# Substitutions in a minibinder against a MaoC-like protein

The target was a MaoC-like domain-containing protein from Alicyclobacillaceae.

Target sequence: MKRQVEVGMELPELVKGPVTHTDLVKYSGASGDYNPIHTVESFAKAVGLGGVIAHGMLTMAYVGQLLTDYASNDADLVDYGVRFRSMVRPGDTITCKGTIVKVEPSDKGMLAYIQVQALTQNNEVVIKGNATLRFDR

Starting binder sequence: DPFTISFDSATGFVRFRRSGSSKKEVLRAAKRAWRRLRRARDDGDDDEDDIQEAEAFVAILIAEFGLDPDDDDFFEFFD

Backbone model:
Amino acid sequence: MKRQVEVGMELPELVKGPVTHTDLVKYSGASGDYNPIHTVESFAKAVGLGGVIAHGMLTMAYVGQLLTDYASNDADLVDYGVRFRSMVRPGDTITCKGTIVKVEPSDKGMLAYIQVQALTQNNEVVIKGNATLRFDR
Amino acid sequence: DPFTISFDSATGFVRFRRSGSSKKEVLRAAKRAWRRLRRARDDGDDDEDDIQEAEAFVAILIAEFGLDPDDDDFFEFFD
């Protein structure tokens, strides 16, 4: 094993954004999800959202980057699940955090179990979830 | 299959699980799955679950390859 991984270690934080309208347009194009709540301001206001909102899975991608940045070339992301707690809007800055809560041996090294979350600049939780990194040897 | 994605619409929980495959194997499988979902959309056969699955594939690809929606070349990755 090339890296020390211990219960209670916090992953280096990842700060993304501010999220832009262009980011949402790019994500819609990449995913094929053209629901106008993500791109058309007047539509999002008309349906009661107050303005466009980000795709929840864009924020899932940011927390995923936290995990894969930490994994680097030393581990693989083998399990990653999230639940969406609140909306993200253009202008929000997203801080992604993770804490190792369990470490156990595996066939080829060890598994690290990580609790993750993402918060806006207003300390509103937008994602909570968990992940498993497998460290080889 | 190198990975699975599941979505529970009642709880909003999204889960990605990966088998013992390499990053390259995961990438090839994810791009293949994403293109399948995109083709289903183009043919009018997609539904709400297909759209959510495609979004999850994009999210996983962003994470695995460190893509940044702010980068000028972001969209080219999905061409």

All structures and outcomes here were computed by comparing predicted interfaces, and none was measured.

## Round 1: G66D and F75L

Making G66D and F75L in the starting binder raised predicted binding greatly, and the variant became the working design. In the binder's third helix, F75 had rested on target G29 and A30, whereas L75 lay against target K26 and A30. Loop residue G66 had only grazed target Q65, and D66 sat near target D69, a like charge. Binder I62 gained a backbone hydrogen bond to target Q65, and binder A63 gained packing there. Better seating of the second helix may have outweighed the repulsion, though this round could not separate the substitutions.

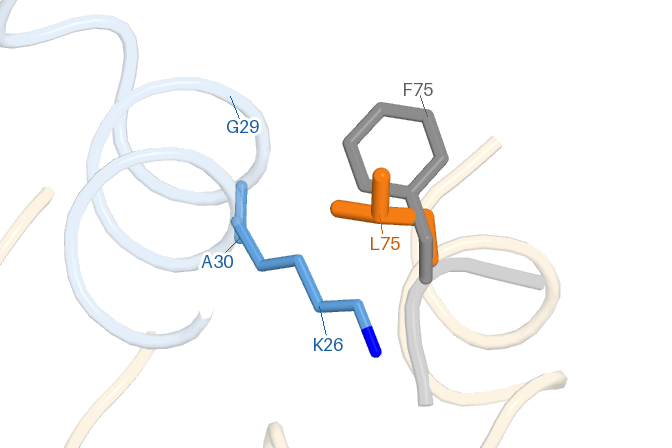
F75L beside target K26, G29 and A30, with the old side chain gray, the new one orange and target residues blue. The close-ups each come from a single predicted structure, whose polar contacts are dashed; the description keeps to bonds found in a majority of the models.

## Round 2: S19G and L75F

The variant with S19G and L75F was predicted to bind far worse than the working design and was dropped. In a binder loop, G19 made a backbone hydrogen bond to target R134, where serine had held no steady contact. However, F75 failed to keep leucine's packing on target K26 and A30, and binder D68 lost its salt bridge to target K16. This end of the interface appeared to have loosened.

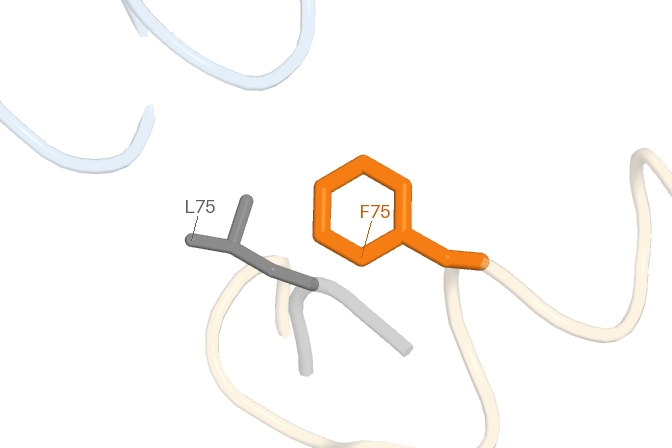
L75F, with the old binder laid onto the new pose and no target residue close enough to draw.

## Round 3: K23R, D66G and L75F

After K23R, D66G and L75F, predicted affinity was much lower, so none was kept. Position 23, in the binder's first helix, went from brushing target S72 to having no steady partner. The other substitutions undid round 1, and the contacts that binder I62 and A63 had gained with target Q65 disappeared. F75 did pack on target K26, G29 and A30 this time, so simple loss of contact there could not explain both phenylalanine variants.

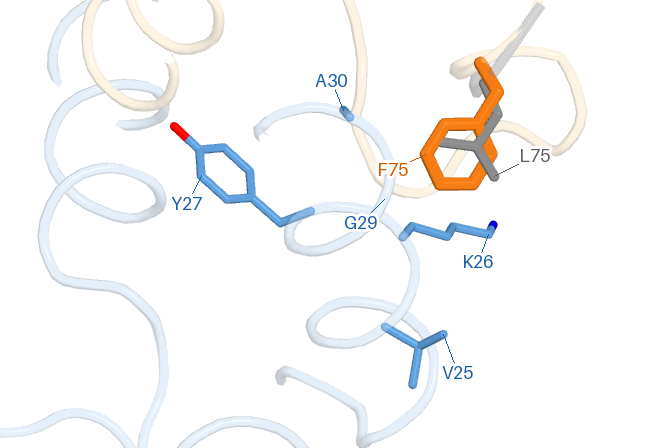
L75F with target V25, K26, Y27, G29 and A30.

## Round 4: V14A, I60F and D70V

The combination of V14A, I60F and D70V was a far weaker predicted binder and was discarded. It yielded no reliable pose. V14, on the binder's second strand, had packed against target M57, M60 and F84 while pairing its backbone with target V82. Alanine would fill less of that hydrophobic site, a plausible cause. Yet binder I60, without a steady target contact, and binder D70, near target D23, had changed too.

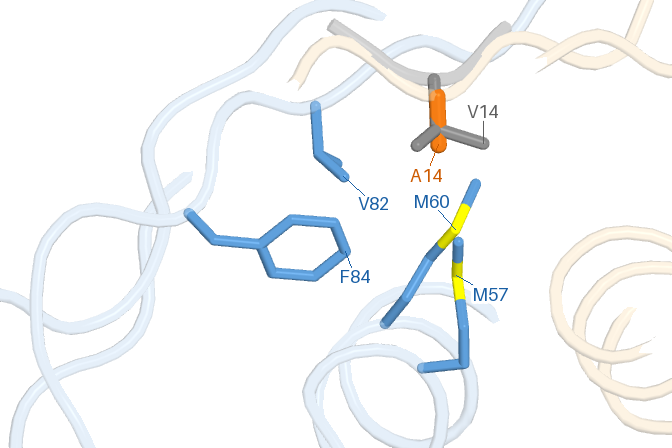
V14A with target M57, M60, V82 and F84.

## Round 5: V14I

V14I alone diminished predicted binding, and valine stayed. Isoleucine kept the packing on target M57, M60 and F84 and the backbone bond to target V82, so the contacts did not explain the decline. The site may have had little room for an extra methylene group.

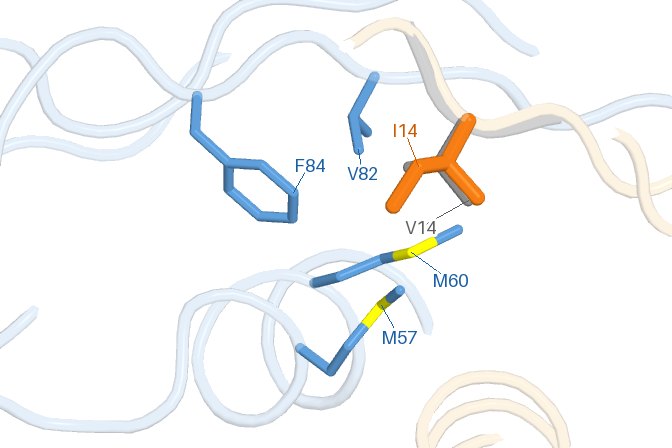
V14I with target M57, M60, V82 and F84.

## Round 6: E64L

With E64L, predicted binding went up, and the substitution joined the working design. In the binder's second helix, glutamate had skimmed target T68 and L77, and leucine skimmed only T68. Elsewhere, binder L37 gained packing on target G32, while binder F16, R18 and W34 each gave up some contact. These exchanges offered no clear explanation, although removing a charge near the hydrophobic target L77 may have helped.

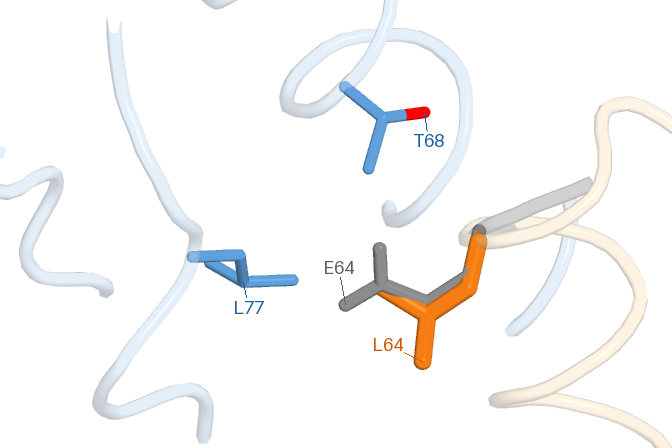
E64L with target T68 and L77.

## Round 7: F13Y, V14N and F16D

The F13Y, V14N and F16D variant was judged far worse in predicted binding and was set aside. No trustworthy pose emerged. All three positions lay on the binder's second strand, where F13 had covered target G81, V82 and R83, and V14 and F16 had paired with the backbones of target V82 and Y80. Asparagine would put a polar amide into a hydrophobic site, and aspartate generally suits strands poorly, so either could have disrupted the pairing.

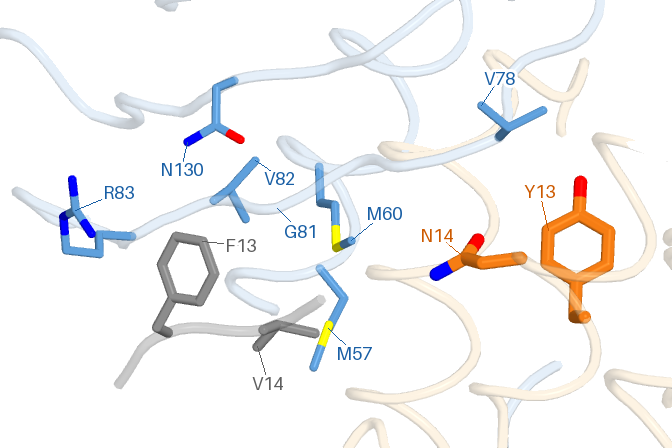
V14N and F13Y laid onto the earlier design's pose, with target M57, M60, V78, G81, V82, R83 and N130.

## Round 8: E55K

After E55K, predicted affinity was lower, and the working design kept glutamate. E55, in the binder's second helix, had packed on target Y27, S31, D33, H55 and M57, despite sharing a negative charge with D33. Lysine formed a salt bridge with D33 but left H55. Binder R17 also lost its salt bridge to target D79, and binder L37 and R41 lost contacts with target G32. The long side chain may have gained its charge pair at the expense of the overall fit.

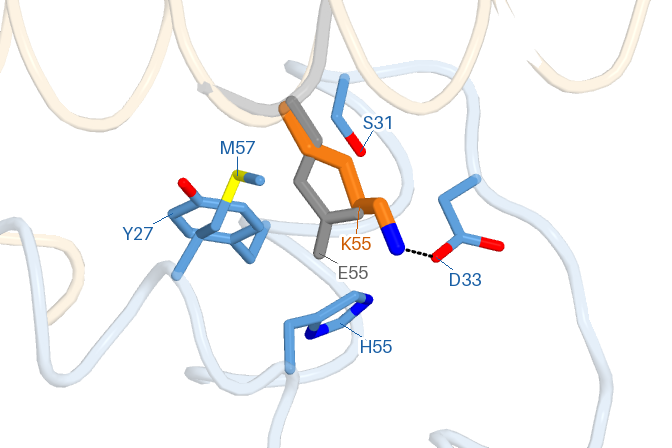
E55K with target Y27, S31, D33, H55 and M57.

## Round 9: R18W, I51M and D70M

Together, R18W, I51M and D70M gave a much weaker predicted binder, which was not retained. On the binder's second strand, R18 had formed a salt bridge with target D76 and a hydrogen bond to the backbone of target L77. Tryptophan packed on target L77 and V78 and kept the strand pairing, but lost those polar interactions, a likely cost. Binder M51 touched target D33 as isoleucine had. Binder M70 removed a like charge near target D23 while making only faint contact.

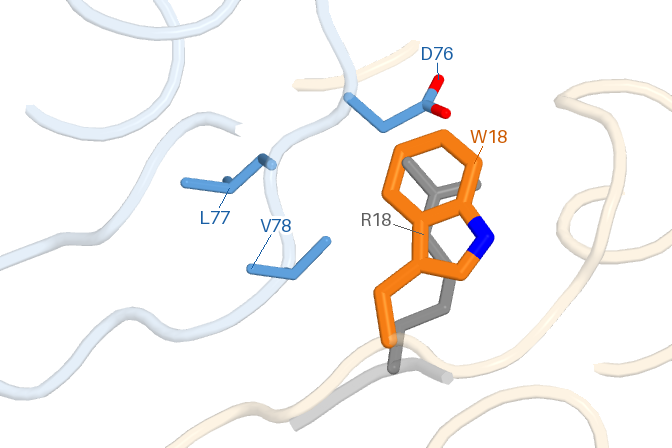
R18W with target D76, L77 and V78.

## Round 10: L37V and D72G

L37V with D72G reduced predicted binding, and both were dropped. In the binder's first helix, L37 had reached target G32, which the shorter valine no longer did steadily. Loop residue D72 had lightly touched target K26, and glycine lost that contact. Reduced reach or a floppier loop could have been responsible.

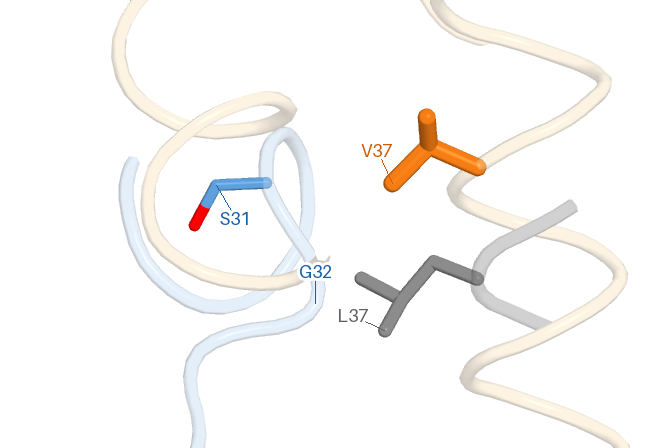
L37V with target S31 and G32.

## Round 11: A63P

With A63P, predicted binding stayed about the same, and the working design was left unchanged. Like alanine, proline packed on target G64 and Q65 and kept a backbone hydrogen bond to target T68. It added packing on T68, while binder I62 lost its hydrogen bond to target Q65. Proline usually disturbs helices, but was perhaps tolerated because it sat near the end of one.

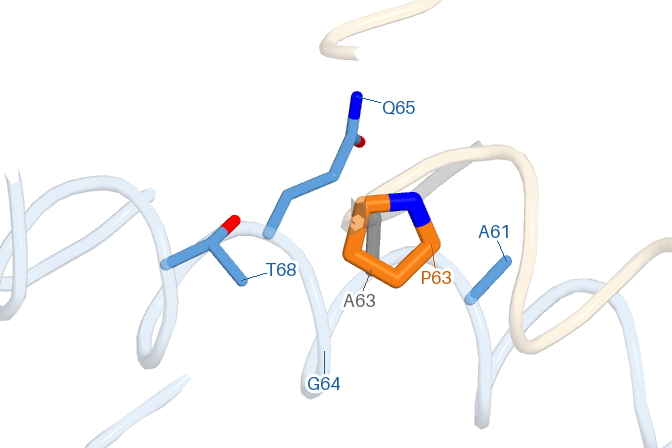
A63P with target A61, G64, Q65 and T68.

## Round 12: D66G

The D66G variant was judged worse in predicted binding, so aspartate remained. Glycine removed the like charge near target D69, yet binder A63 lost its packing on target Q65, as in round 3. Binder L37 and R41 also lost contacts with target G32. This single reversal supported a role for D66 in the gain of round 1, perhaps through holding the loop's shape more firmly than glycine could.

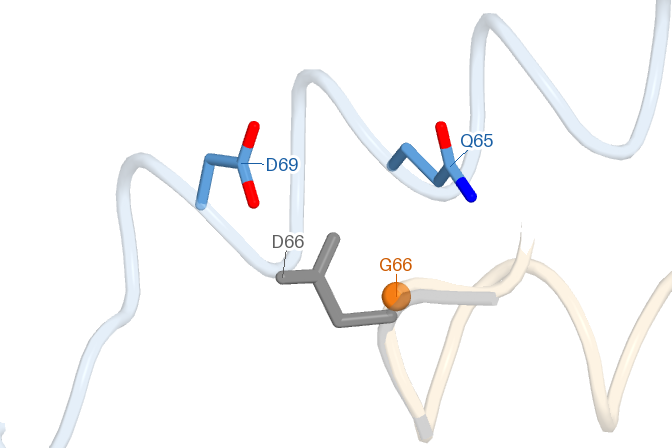
D66G with target Q65 and D69.

## Round 13: V14E, I60V and D66E

After V14E, I60V and D66E, predicted affinity was far lower, and the variant was abandoned. It had no dependable pose. Glutamate at binder position 14 would bury a charge among target M57, M60 and F84, making it the likeliest cause. However, shortening binder I60, which by then packed on target Y80, or lengthening the acid near target D69 could also have contributed.

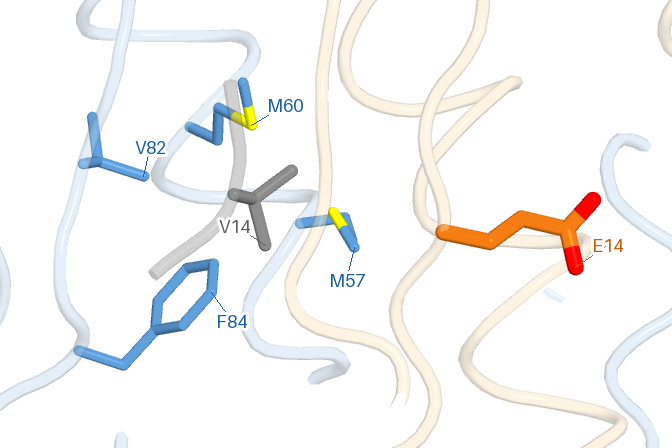
V14E laid onto the earlier design's pose, with target M57, M60, V82 and F84.

## Round 14: R18A, V58S and A63L

The variant carrying R18A, V58S and A63L was a far weaker predicted binder and went no further. It could not be placed on the target with confidence. Alanine could not preserve the salt bridge from binder R18 to target D76. Serine offered less nonpolar surface where binder V58 had met target Y27, A30 and S31, and leucine added bulk against target G64 and Q65. Any of these might have hurt.

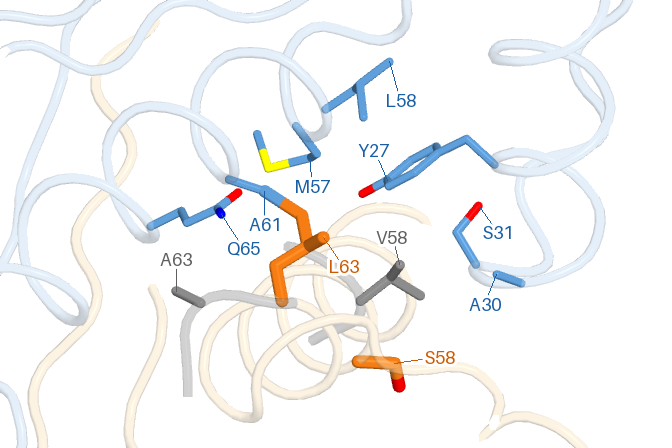
A63L and V58S with target Y27, A30, S31, M57, L58, A61 and Q65.

## Round 15: F13S, G20D and E55S

F13S, G20D and E55S together enhanced predicted binding and entered the working design. Binder S13 kept only target R83 among phenylalanine's partners, but neighboring G12 gained a backbone bond to target F84, and binder R15 gained a hydrogen bond to target N130. In the loop, D20 turned glycine's faint contact with target R134 into a salt bridge. S55 retained the backbone bond to target Y27 while shedding glutamate's packing and its repulsion with target D33. Longer strand pairing and better charge matching were both plausible reasons, but no substitution was isolated.

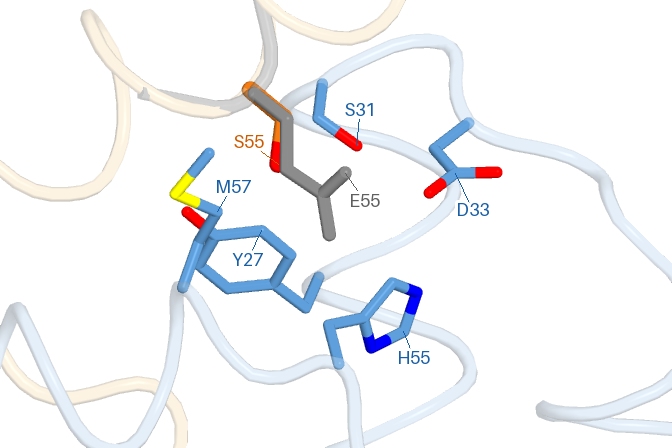
E55S with target Y27, S31, D33, H55 and M57.

## Round 16: V14I and A56G

Making V14I and A56G sent predicted binding sharply down, and neither was kept. Binder I14 again preserved valine's contacts. In the binder's second helix, A56 had packed on target M57, which glycine scarcely reached. The fall exceeded that for V14I alone on an earlier design, suggesting an added cost from losing the methyl group or weakening the helix.

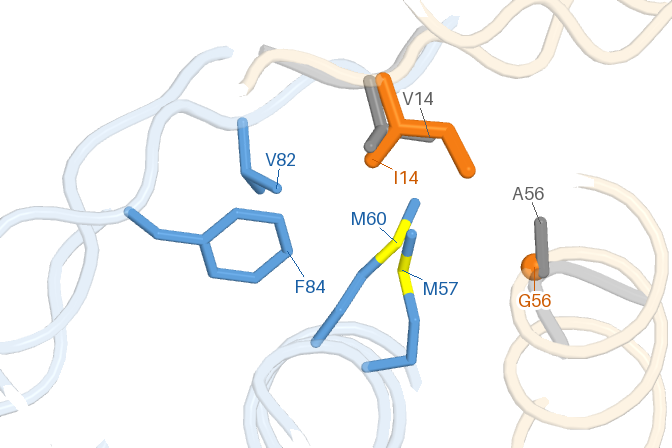
V14I and A56G with target M57, M60, V82 and F84.

## Round 17: R17K, Q52A and F65L

The R17K, Q52A and F65L variant was judged better in predicted binding and became the working design. On the binder's second strand, K17 still packed on target D79 but lacked arginine's salt bridge. In the second helix, position 52 only brushed target M57 before and after, and position 65 had no steady partner. Binder F16 gained packing on target L77, and binder R18 on target D76 and V78, while binder D20 lost its bridge to target R134. The strand may have settled more snugly, but the contacts did not single out a cause.

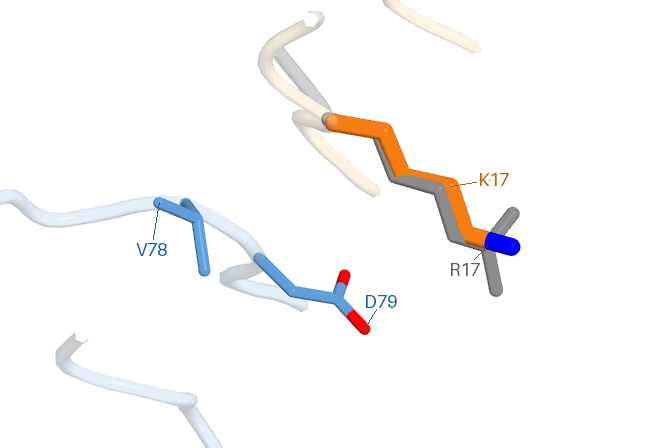
R17K with target V78 and D79.

## The final design

The round 17 design was the best overall, with a confidently modelled interface and far stronger predicted binding than the start. It carried F13S, R17K, G20D, Q52A, E55S, E64L, F65L, G66D and F75L.

Final binder sequence: DPFTISFDSATGSVRFKRSDSSKKEVLRAAKRAWRRLRRARDDGDDDEDDIAEASAFVAILIALLDLDPDDDDFLEFFD

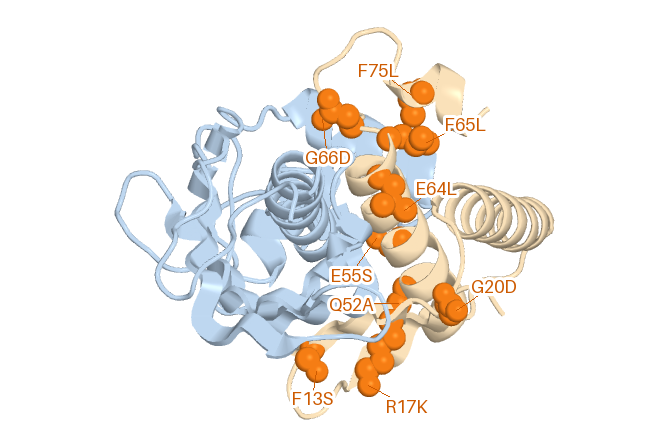
The final complex, with the target pale blue, the binder pale orange and side chains that differ from the start as orange spheres.

## What the predictions favor

The predictions favored a binder strand pairing through G12, V14, F16 and R18 with target F84, V82, Y80 and V78. Valine suited position 14, against target M57, M60 and F84. Isoleucine did worse even alone, and every combination with a smaller, polar or charged residue there lost its pose. The best design also had arginines at binder positions 15 and 18, facing target D79 and D76.

On the second helix, the favored design placed compact residues (S55, A56, A59 and A63) along target Y27, M57, A61 and G64, with nonpolar V58 and I62 against target Y27. Leucine was preferred to glutamate at binder position 64, and aspartate to glycine at 66. Binder L75 packed on target K26 and A30, though its benefit was never isolated.

The predictions argued against lysine at binder position 55 and, less directly, against glycine at 56 or replacing R18. Charge pairs alone were a poor guide: adding a salt bridge at position 55 and removing a repulsion at position 66 each lowered predicted binding.